# A minibinder against a Bacteroidota GNAT family N-acetyltransferase

The target is a GNAT family N-acetyltransferase from Bacteroidota.

Target sequence: MMNFEYDIYCKDFEDLGLCELYDIMALRSEVFVVEQNCPYLDPDGKDKYCDHLMIYDVNEEKLVAYARIVPPGKSYRGYASIGRVVNSMKYRNTGLGKLLMANAIRLTKEYYPDKKIKISAQTYLSDFYQSFGFKKTGKEYLEDNIPHIAMVLD

Starting binder sequence: LLPDEDAAVVIAPHPDFPGGLRVTPEARGDDPEARAVLLSALDAAIALLPSIDPSKTYRITARR

A model of the two together, with the target as the first chain:
Amino acid sequence: MMNFEYDIYCKDFEDLGLCELYDIMALRSEVFVVEQNCPYLDPDGKDKYCDHLMIYDVNEEKLVAYARIVPPGKSYRGYASIGRVVNSMKYRNTGLGKLLMANAIRLTKEYYPDKKIKISAQTYLSDFYQSFGFKKTGKEYLEDNIPHIAMVLD
Amino acid sequence: LLPDEDAAVVIAPHPDFPGGLRVTPEARGDDPEARAVLLSALDAAIALLPSIDPSKTYRITARR
């Protein structure tokens, strides 16, 4: 009797409705600022150039997962990127994170078919990203006091 | 769900957003075994995503 219904779609910044933008900022703030206890200015100016991948729970009418697709040159020269990967705490261990990332990769390859995808992954999630074919590059580093490593998907 | 199915995941085109998807996981219960079978179906659906046609409907099933 467990039935979820997810709407998965992606819009560029200019096509976002006001409520969609609010939902995105609320979810990102909830996880990256409040949950991680990291006072950081989460909107970094890149959002205006990105495509915004959203997963809504249809029954709850609630944004439950999000990622942004960053065009080549905005985060990494010569690479597309995926960032701000987040899902709601209530939906963890439900496969939602995998569903989000699989769609983010699919759409990034659709939008930028000639570009590899580079990310700055929190180190503790490196196994998760490796399961999609991402490979670590370079050394670990701190970003906002959290260990990260760059990873590339061919 | 059919009688020989314990879980299913439907991937369908989103009715309003071109290239968008509607994904509907369904399981025969909410006990730990039912969730594990559903996650197995979801993993199979996720593995299919890189090669899907977003204008088509796919139904992926699993059983215990």
């Amino acid at each position: 009797m467990m039935n979820f219904e997810y709407d998965i779609y992606c819009k560029d910044f200019e096509d976002l409705g006001l409520c969609e933008l609010y939902d995105i900022m609320a979810l990102r703030s909830e996880v990256f600022v409040v949950e991680q206890n990291c006072p950081y200015l989460d909107p970094d100016g890149k959002d205006k150039y990105c495509d915004h991948l959203m997963i809504y729970d249809v029954n709850e009418e609630k944004l439950v997962a999000y990622a942004r697709i960053v065009p080549p040159g905005k985060s990494y020269r010569g690479y597309a990127s995926i960032g701000r990967v987040v899902n709601s705490m209530k939906y963890r261990n439900t496969g939602l994170g995998k569903l989000l990332m699989a769609n983010a990769i699919r759409l990034t390859k659709e939008y930028y078919p000639d570009k590899k995808i580079k990310i700055s992954a929190q180190t503790y999630l490196s196994d998760f990203y490796q399961s999609f074919g991402f490979k670590k590059t370079g050394k670990e580093y701190l970003e906002d006091n959290i260990p990260h490593i760059a990873m590339v998907l061919d | 769900l059919l009688p020989d199915e314990d879980a299913a995941v439907v991937i369908a085109p989103h009715p309003d957003f071109p290239g968008g998807l509607r994904v509907t996981p369904e399981a025969r219960g909410d006990d730990p075994e039912a969730r594990a079978v559903l996650l197995s179906a979801l993993d199979a659906a996720i593995a299919l995503l890189p090669s899907i046609d977003p204008s088509k409907t796919y139904r992926i099933t699993a059983r215990r």

All structures and binding changes described here are computed predictions, not experimental observations.

## The helix and a neighboring loop

The first design makes the change S51->D in a binder loop, where the serine has no lasting contact with the target. The change is predicted to be neutral, and the starting binder is kept. The aspartate finds no partner either, so its charge probably has little to act on.

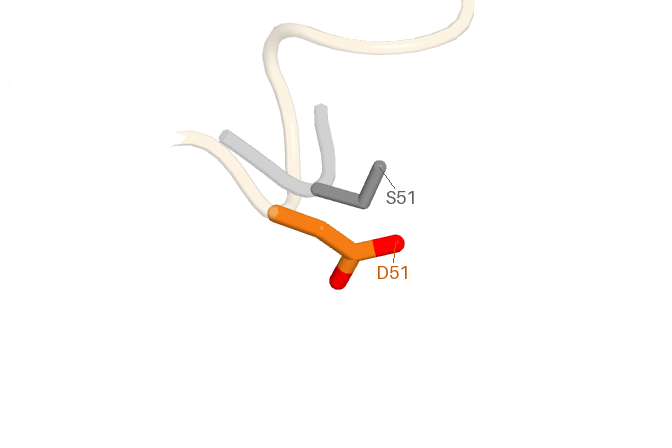
S51->D, with no target residue near enough to draw; close-ups show the old side chain in gray, the new one in orange and target residues in blue. Here and below, any dashes link polar atoms that lie close in one sampled model; only those that persist from model to model count as bonds in the text.

R35->P replaces an arginine in the binder's helix that only grazes target M2. This design ranks higher and becomes the best design so far. The proline also just brushes M2, and binder R22 stops resting against target E5. Proline restricts the backbone and could alter how the helix sits, but the contacts do not explain the gain.

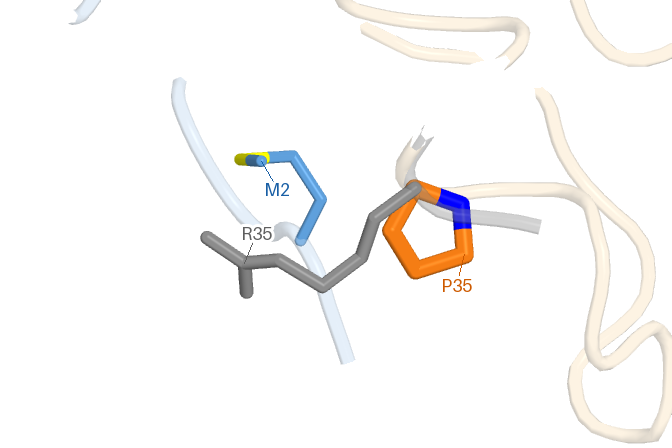
R35->P beside target M2, with the old binder laid onto the new pose.

## The strand along the target's sheet

G19->Q/V23->Y alters a loop glycine with no regular target contact and a strand valine whose backbone hydrogen-bonds to that of target Y6. Predicted affinity falls, and the pair is dropped. Y23 keeps the backbone bond and lies against target Y6 and L99, while the backbone of Q19 bonds to target R106. Binder T24 and P25 gain contacts with target E5, but binder H14 loses its hydrogen bond to target D7. Fitting the large ring may shift the strand, although either change could be responsible.

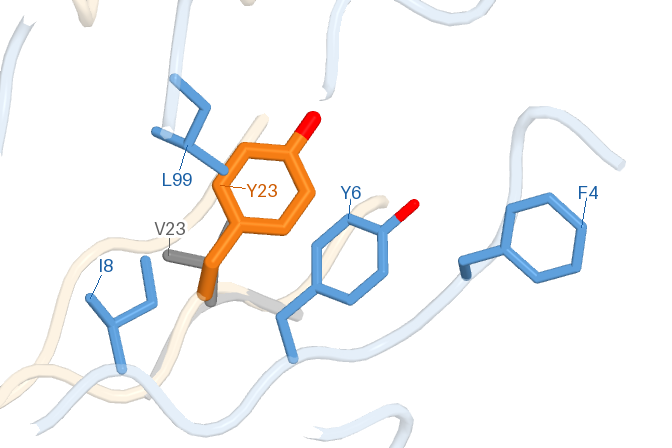
V23->Y among target F4, Y6, I8 and L99.

S51->D is tried again, now alongside P35, at a serine that still stands clear of the target. Predicted affinity holds level, and S51 stays. The aspartate again touches nothing consistently. Elsewhere, binder T24 trades its packing against target E5 for a hydrogen bond, binder P25 meets E5, and binder L38 meets target F4. Such small rearrangements can evidently occur without moving the ranking.

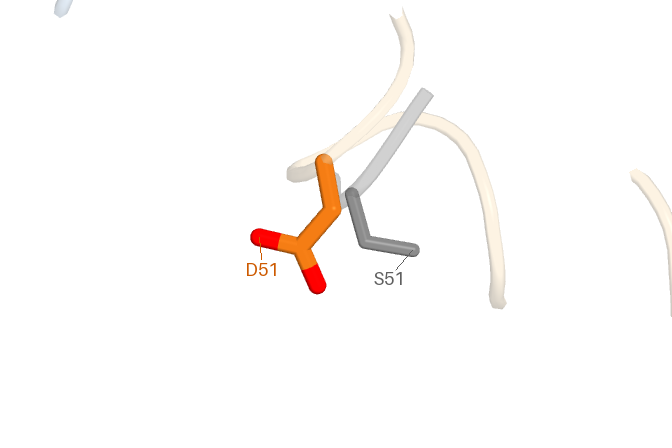
S51->D, with no target residue within drawing range.

In F17->K/T24->V, the original loop phenylalanine lies against target Y9 and K11, and the strand threonine against target E5. The result is an equally good predicted binder, and neither change is kept. Both new side chains retain their predecessors' partners, and binder L38 and L42 gain contact with target F4. Lysine's long hydrocarbon stem may stand in for the ring, while valine has nearly the shape of threonine.

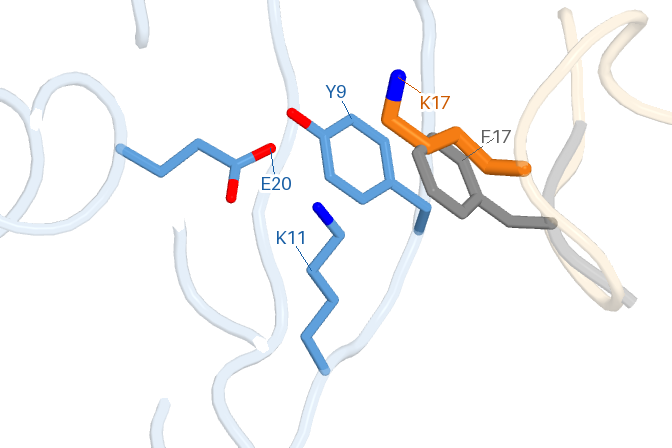
F17->K near target Y9, K11 and E20.

L21->W changes a strand leucine whose backbone pairs with that of target I8. It is computed to be strongly unfavorable, so leucine stays. The backbone bond survives, but the tryptophan adds no steady side-chain contact, and binder T24 loses touch with target E5. These differences hardly account for so large a drop. One possibility is that the rigid indole fits poorly in the space near target I8, N103 and R106.

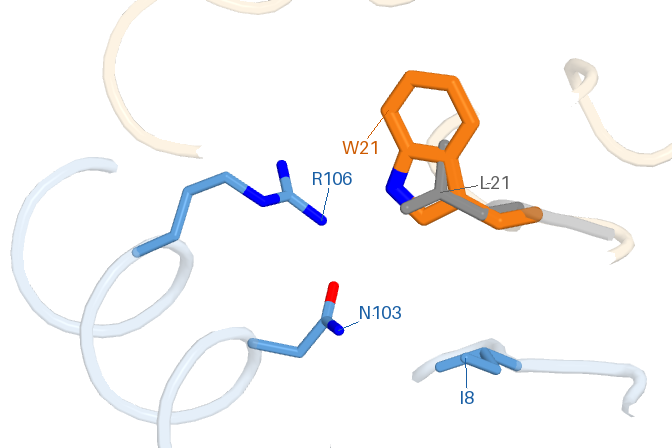
L21->W with target I8, N103 and R106.

R22->H/L38->F replaces a strand arginine that forms a salt bridge with target D7 and a helix leucine that touches target M2. The design is a poorer predicted binder and is set aside. H22 hydrogen-bonds to target E5 and D7 and rests against E5, but the salt bridge is gone, as is the bond from binder H14 to D7. F38 makes no lasting target contact. A mostly uncharged histidine probably suits this acidic patch less well than arginine, though the lost M2 contact may matter too.

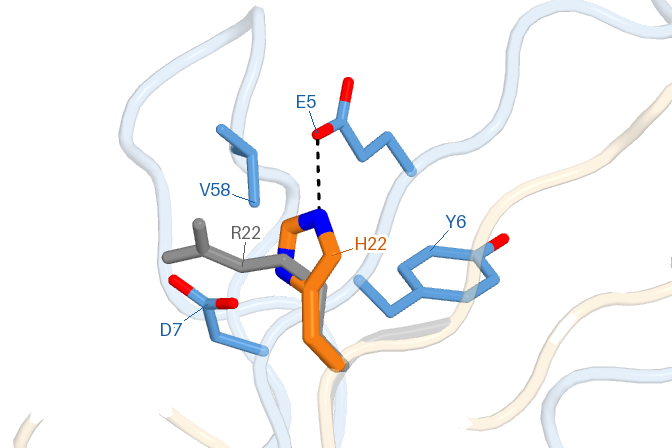
R22->H near target E5, Y6, D7 and V58.

## Contacts with the target's helix and first strand

G29->N/L49->A pairs a change at a loop glycine, which has no stable target contact, with one at a helix leucine lying against target A102. The design ranks lower and is not carried forward. N29 remains out of contact, and A49 only skims target A102, N103 and R106. Shortening the leucine plausibly loosens the fit between the two helices, but the loop may also miss glycine's flexibility.

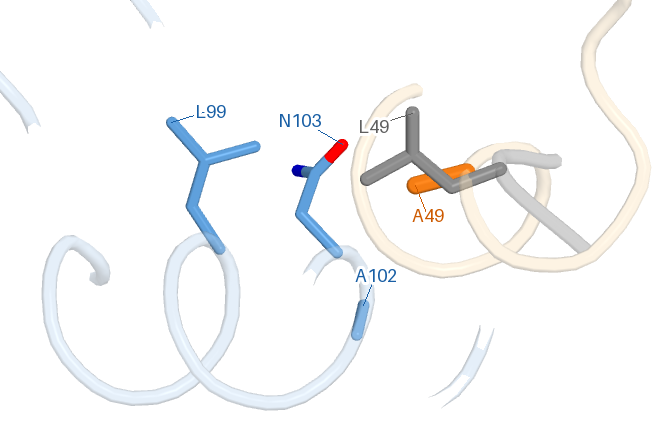
L49->A opposite target L99, A102 and N103.

F17->H/P25->L acts on the phenylalanine that touches target Y9 and K11 and on a strand proline that touches target F4. Predicted affinity rises, making this the best design so far. H17 keeps only the Y9 contact, while L25 pairs with the backbone of F4 and lies against both F4 and target Y6. Binder L1 now reaches target M1, and binder R22 adds packing and a salt bridge with target E5, which binder T24 leaves. Leucine suits a strand better than proline and offers more nonpolar surface to the aromatic rings, a plausible advantage that cannot be separated here from the effect of H17.

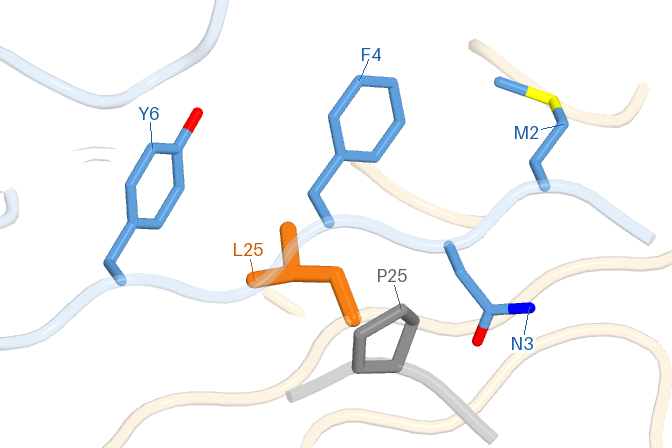
P25->L with target M2, N3, F4 and Y6.

L25->P/E26->R returns proline in place of the leucine against target F4 and Y6, and replaces a glutamate that touches target M1. The combination is predicted to be deleterious, so L25 and E26 remain. P25 keeps the same partners, including the backbone bond to F4, and R26 hydrogen-bonds to target N3 and the F4 backbone. Binder P35 loses contact with target M2. The result fits a preference for leucine at position 25, without isolating it, and shows that added hydrogen bonds need not improve a prediction.

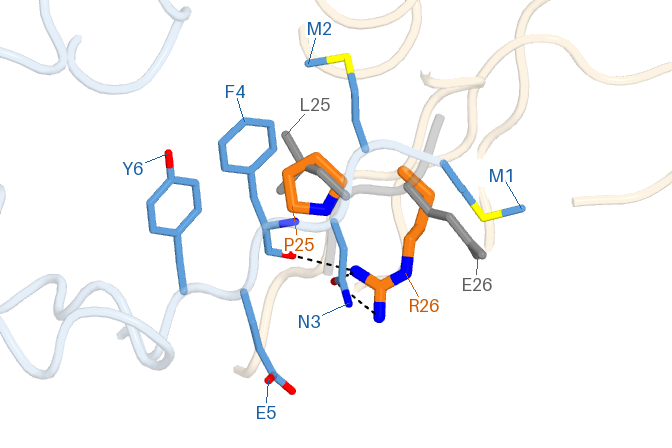
L25->P/E26->R alongside target M1, M2, N3, F4, E5 and Y6.

## The outer loops and the helix face

K56->E reverses the charge of a loop lysine that does not engage the target. The design ranks about the same, and lysine is retained. The glutamate is equally uninvolved, which suggests that charge here matters little to the interface.

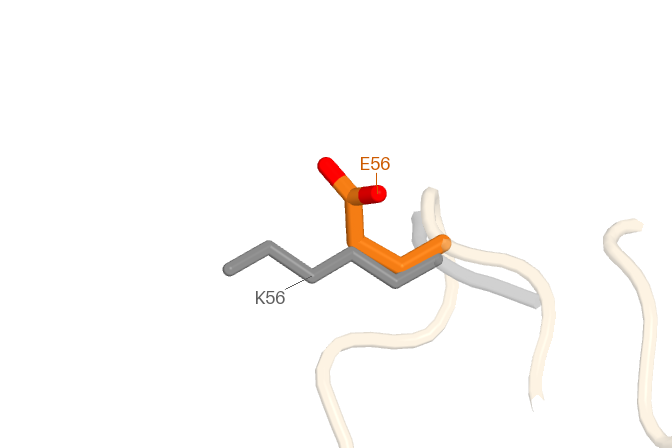
K56->E, with no target residue close enough to show.

E26->Q/L42->F changes the glutamate against target M1 and a helix leucine against target G95. Together they are predicted to be neutral and are not adopted. Q26 only brushes target M1, M2 and N3, whereas F42 spreads across target T94, G95 and L99. Because glycine has no side chain, the surface at G95 may have room for a ring. Its broader contact either adds little or is offset by the change at position 26.

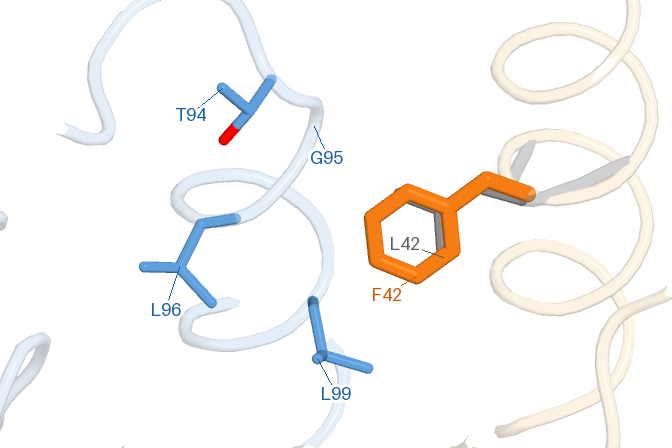
L42->F facing target T94, G95, L96 and L99.

## The strand and the turn before it

L21->R/R22->L swaps two neighbors: the leucine paired with the backbone of target I8, and the arginine that forms salt bridges with target E5 and D7. The swap is computed to be unfavorable and is discarded. R21 keeps the backbone bond but brings positive charge close to target R106, and L22 touches D7 without any salt bridge. The backbone of binder G19 bonds to R106 and binder L49 reaches target N103, while binder I52 leaves R106. Neighboring strand residues point in opposite directions, so the swap probably moves the charge from an attractive setting to a repulsive one.

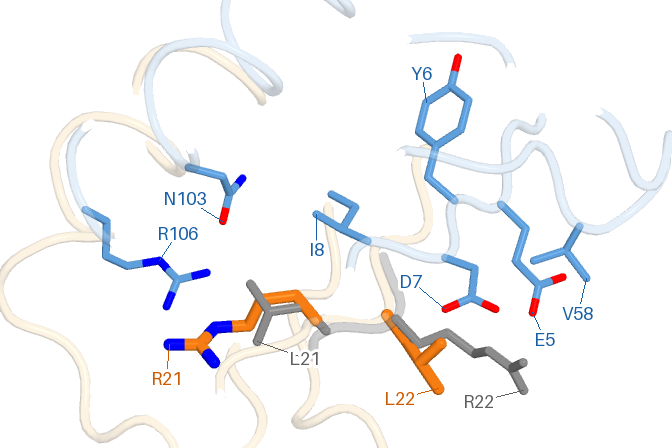
L21->R/R22->L with target E5, Y6, D7, I8, V58, N103 and R106.

G20->L/E26->Q replaces a loop glycine that lightly touches target I8 and Y9, along with the glutamate against target M1. Predicted affinity falls sharply, and both original residues stay. L20 now lies against Y9, but binder H17 loses that contact and binder H14 stops resting on target D7. Q26 again only skims target M1, M2 and N3. Since E26->Q appeared in a neutral design, G20->L is the likelier cause. Glycine may allow a turn that holds the histidines against the target, which leucine would disturb.

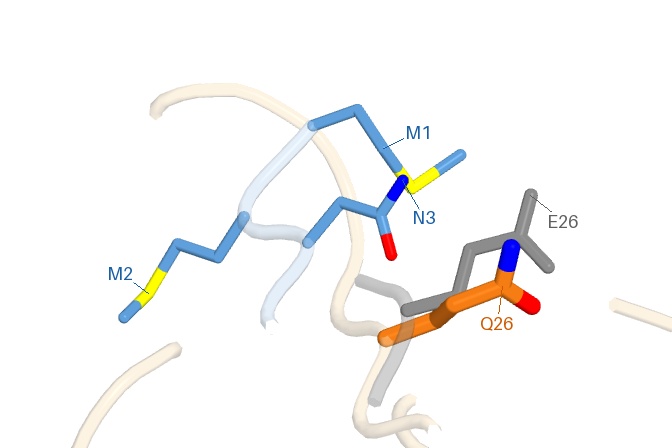
E26->Q near target M1, M2 and N3.

## Where the helix and strand flank the target

A44->G removes the methyl group of a helix alanine with no regular target contact. Predicted affinity is essentially unchanged, and alanine stays. Glycine makes no contact either, and its tendency to weaken helices does not show in the ranking.

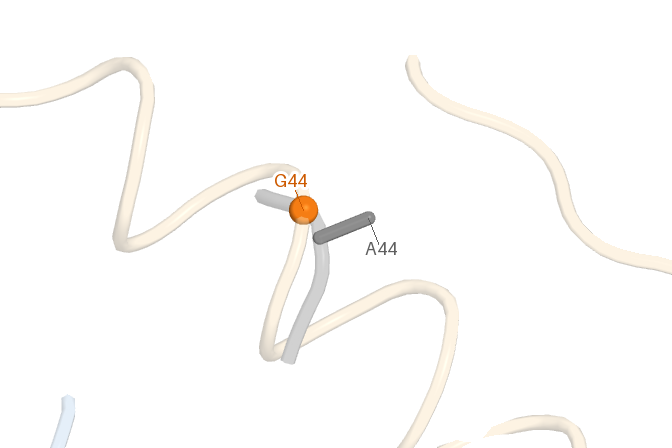
A44->G, with no target residue near enough to appear.

L21->Y/V23->A changes the strand residues paired with the backbones of target I8 and Y6, respectively; the valine's side chain also touches I8. This is a poorer predicted binder, and the pair is dropped. Both backbone bonds persist, but A23 no longer reaches I8, Y21 adds no steady side-chain contact, and binder I52 leaves target R106. As with tryptophan, a ring at position 21 may fit badly, while alanine may leave a gap. Their shares of the loss cannot be separated.

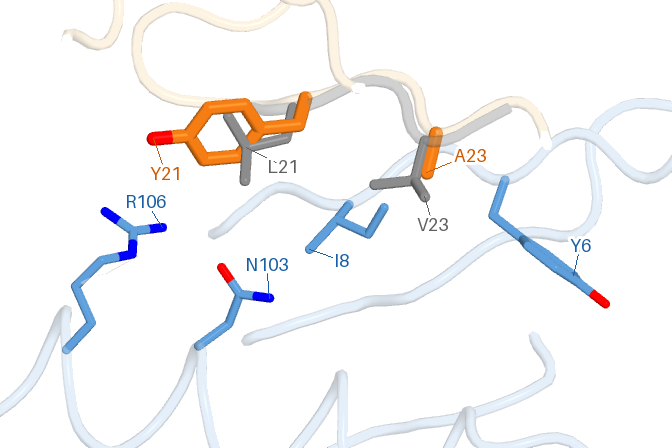
L21->Y/V23->A among target Y6, I8, N103 and R106.

E26->R/P35->R replaces the glutamate against target M1 and restores arginine in place of the proline, which by now rests on target M2. The pair is predicted to be beneficial, and both changes are kept. R26 only grazes target M2 and N3, and R35 lies against M2. Binder G29 gains a backbone hydrogen bond with M2, and binder L38 also contacts that residue. Closer wrapping of the target's N-terminus may explain the gain. Yet E26->R was earlier part of a lower-ranking design, and proline once outranked arginine at position 35, so the effects at these positions seem to depend on their surroundings.

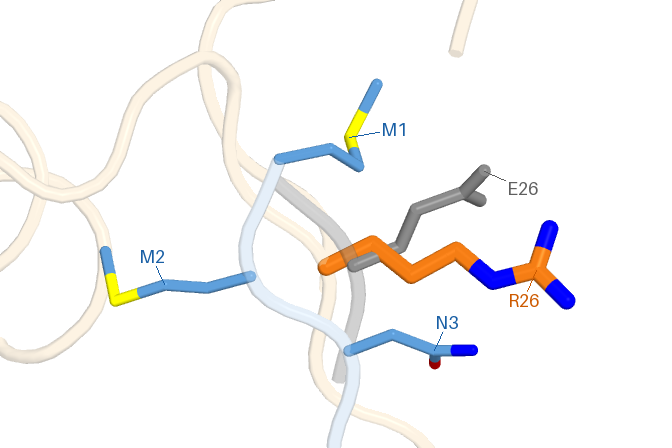
E26->R beside target M1, M2 and N3.

## What the target asks of a binder

That last design is the best overall. It ranks far higher than the start and has a confidently predicted interface. Its net changes are F17->H/P25->L/E26->R, with position 35 back at arginine.

Final binder sequence: LLPDEDAAVVIAPHPDHPGGLRVTLRARGDDPEARAVLLSALDAAIALLPSIDPSKTYRITARR

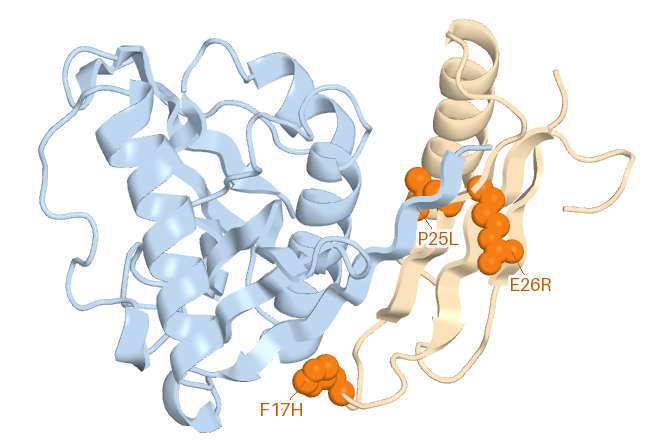
The final complex, with the target in pale blue, the binder in pale orange and the side chains that differ from the start as orange spheres.

The predictions favor a binder that extends the target's sheet. The backbones of binder L21, V23 and L25 pair with target I8, Y6 and F4, while binder A27 and G29 bond to target M2. Medium-sized aliphatic side chains suit this strand: leucine at 21, valine at 23 against I8, and leucine at 25 against F4 and Y6. On its other face, arginine at binder position 22 complements target E5 and D7. In the preceding loop, binder H14 bonds to D7 and binder H17 rests on target Y9, with glycine favored at position 20.

The binder's helix supplies the other main surface. Its R35 and L38 cover target M2, its nonpolar L39, L42 and I46 meet target T94, G95, K98 and L99, and its D43 forms a salt bridge with K98. Just beyond, binder I52 lies against target R106. The changes tried at binder positions 44, 51 and 56, away from the target, make little predicted difference.

The clearest thing to avoid is tryptophan at binder position 21. Evidence from paired changes also argues against tyrosine or arginine there, a much larger or smaller residue at 23, loss of the positive charge at 22, a bulky residue at 20, and trimming L49 to alanine.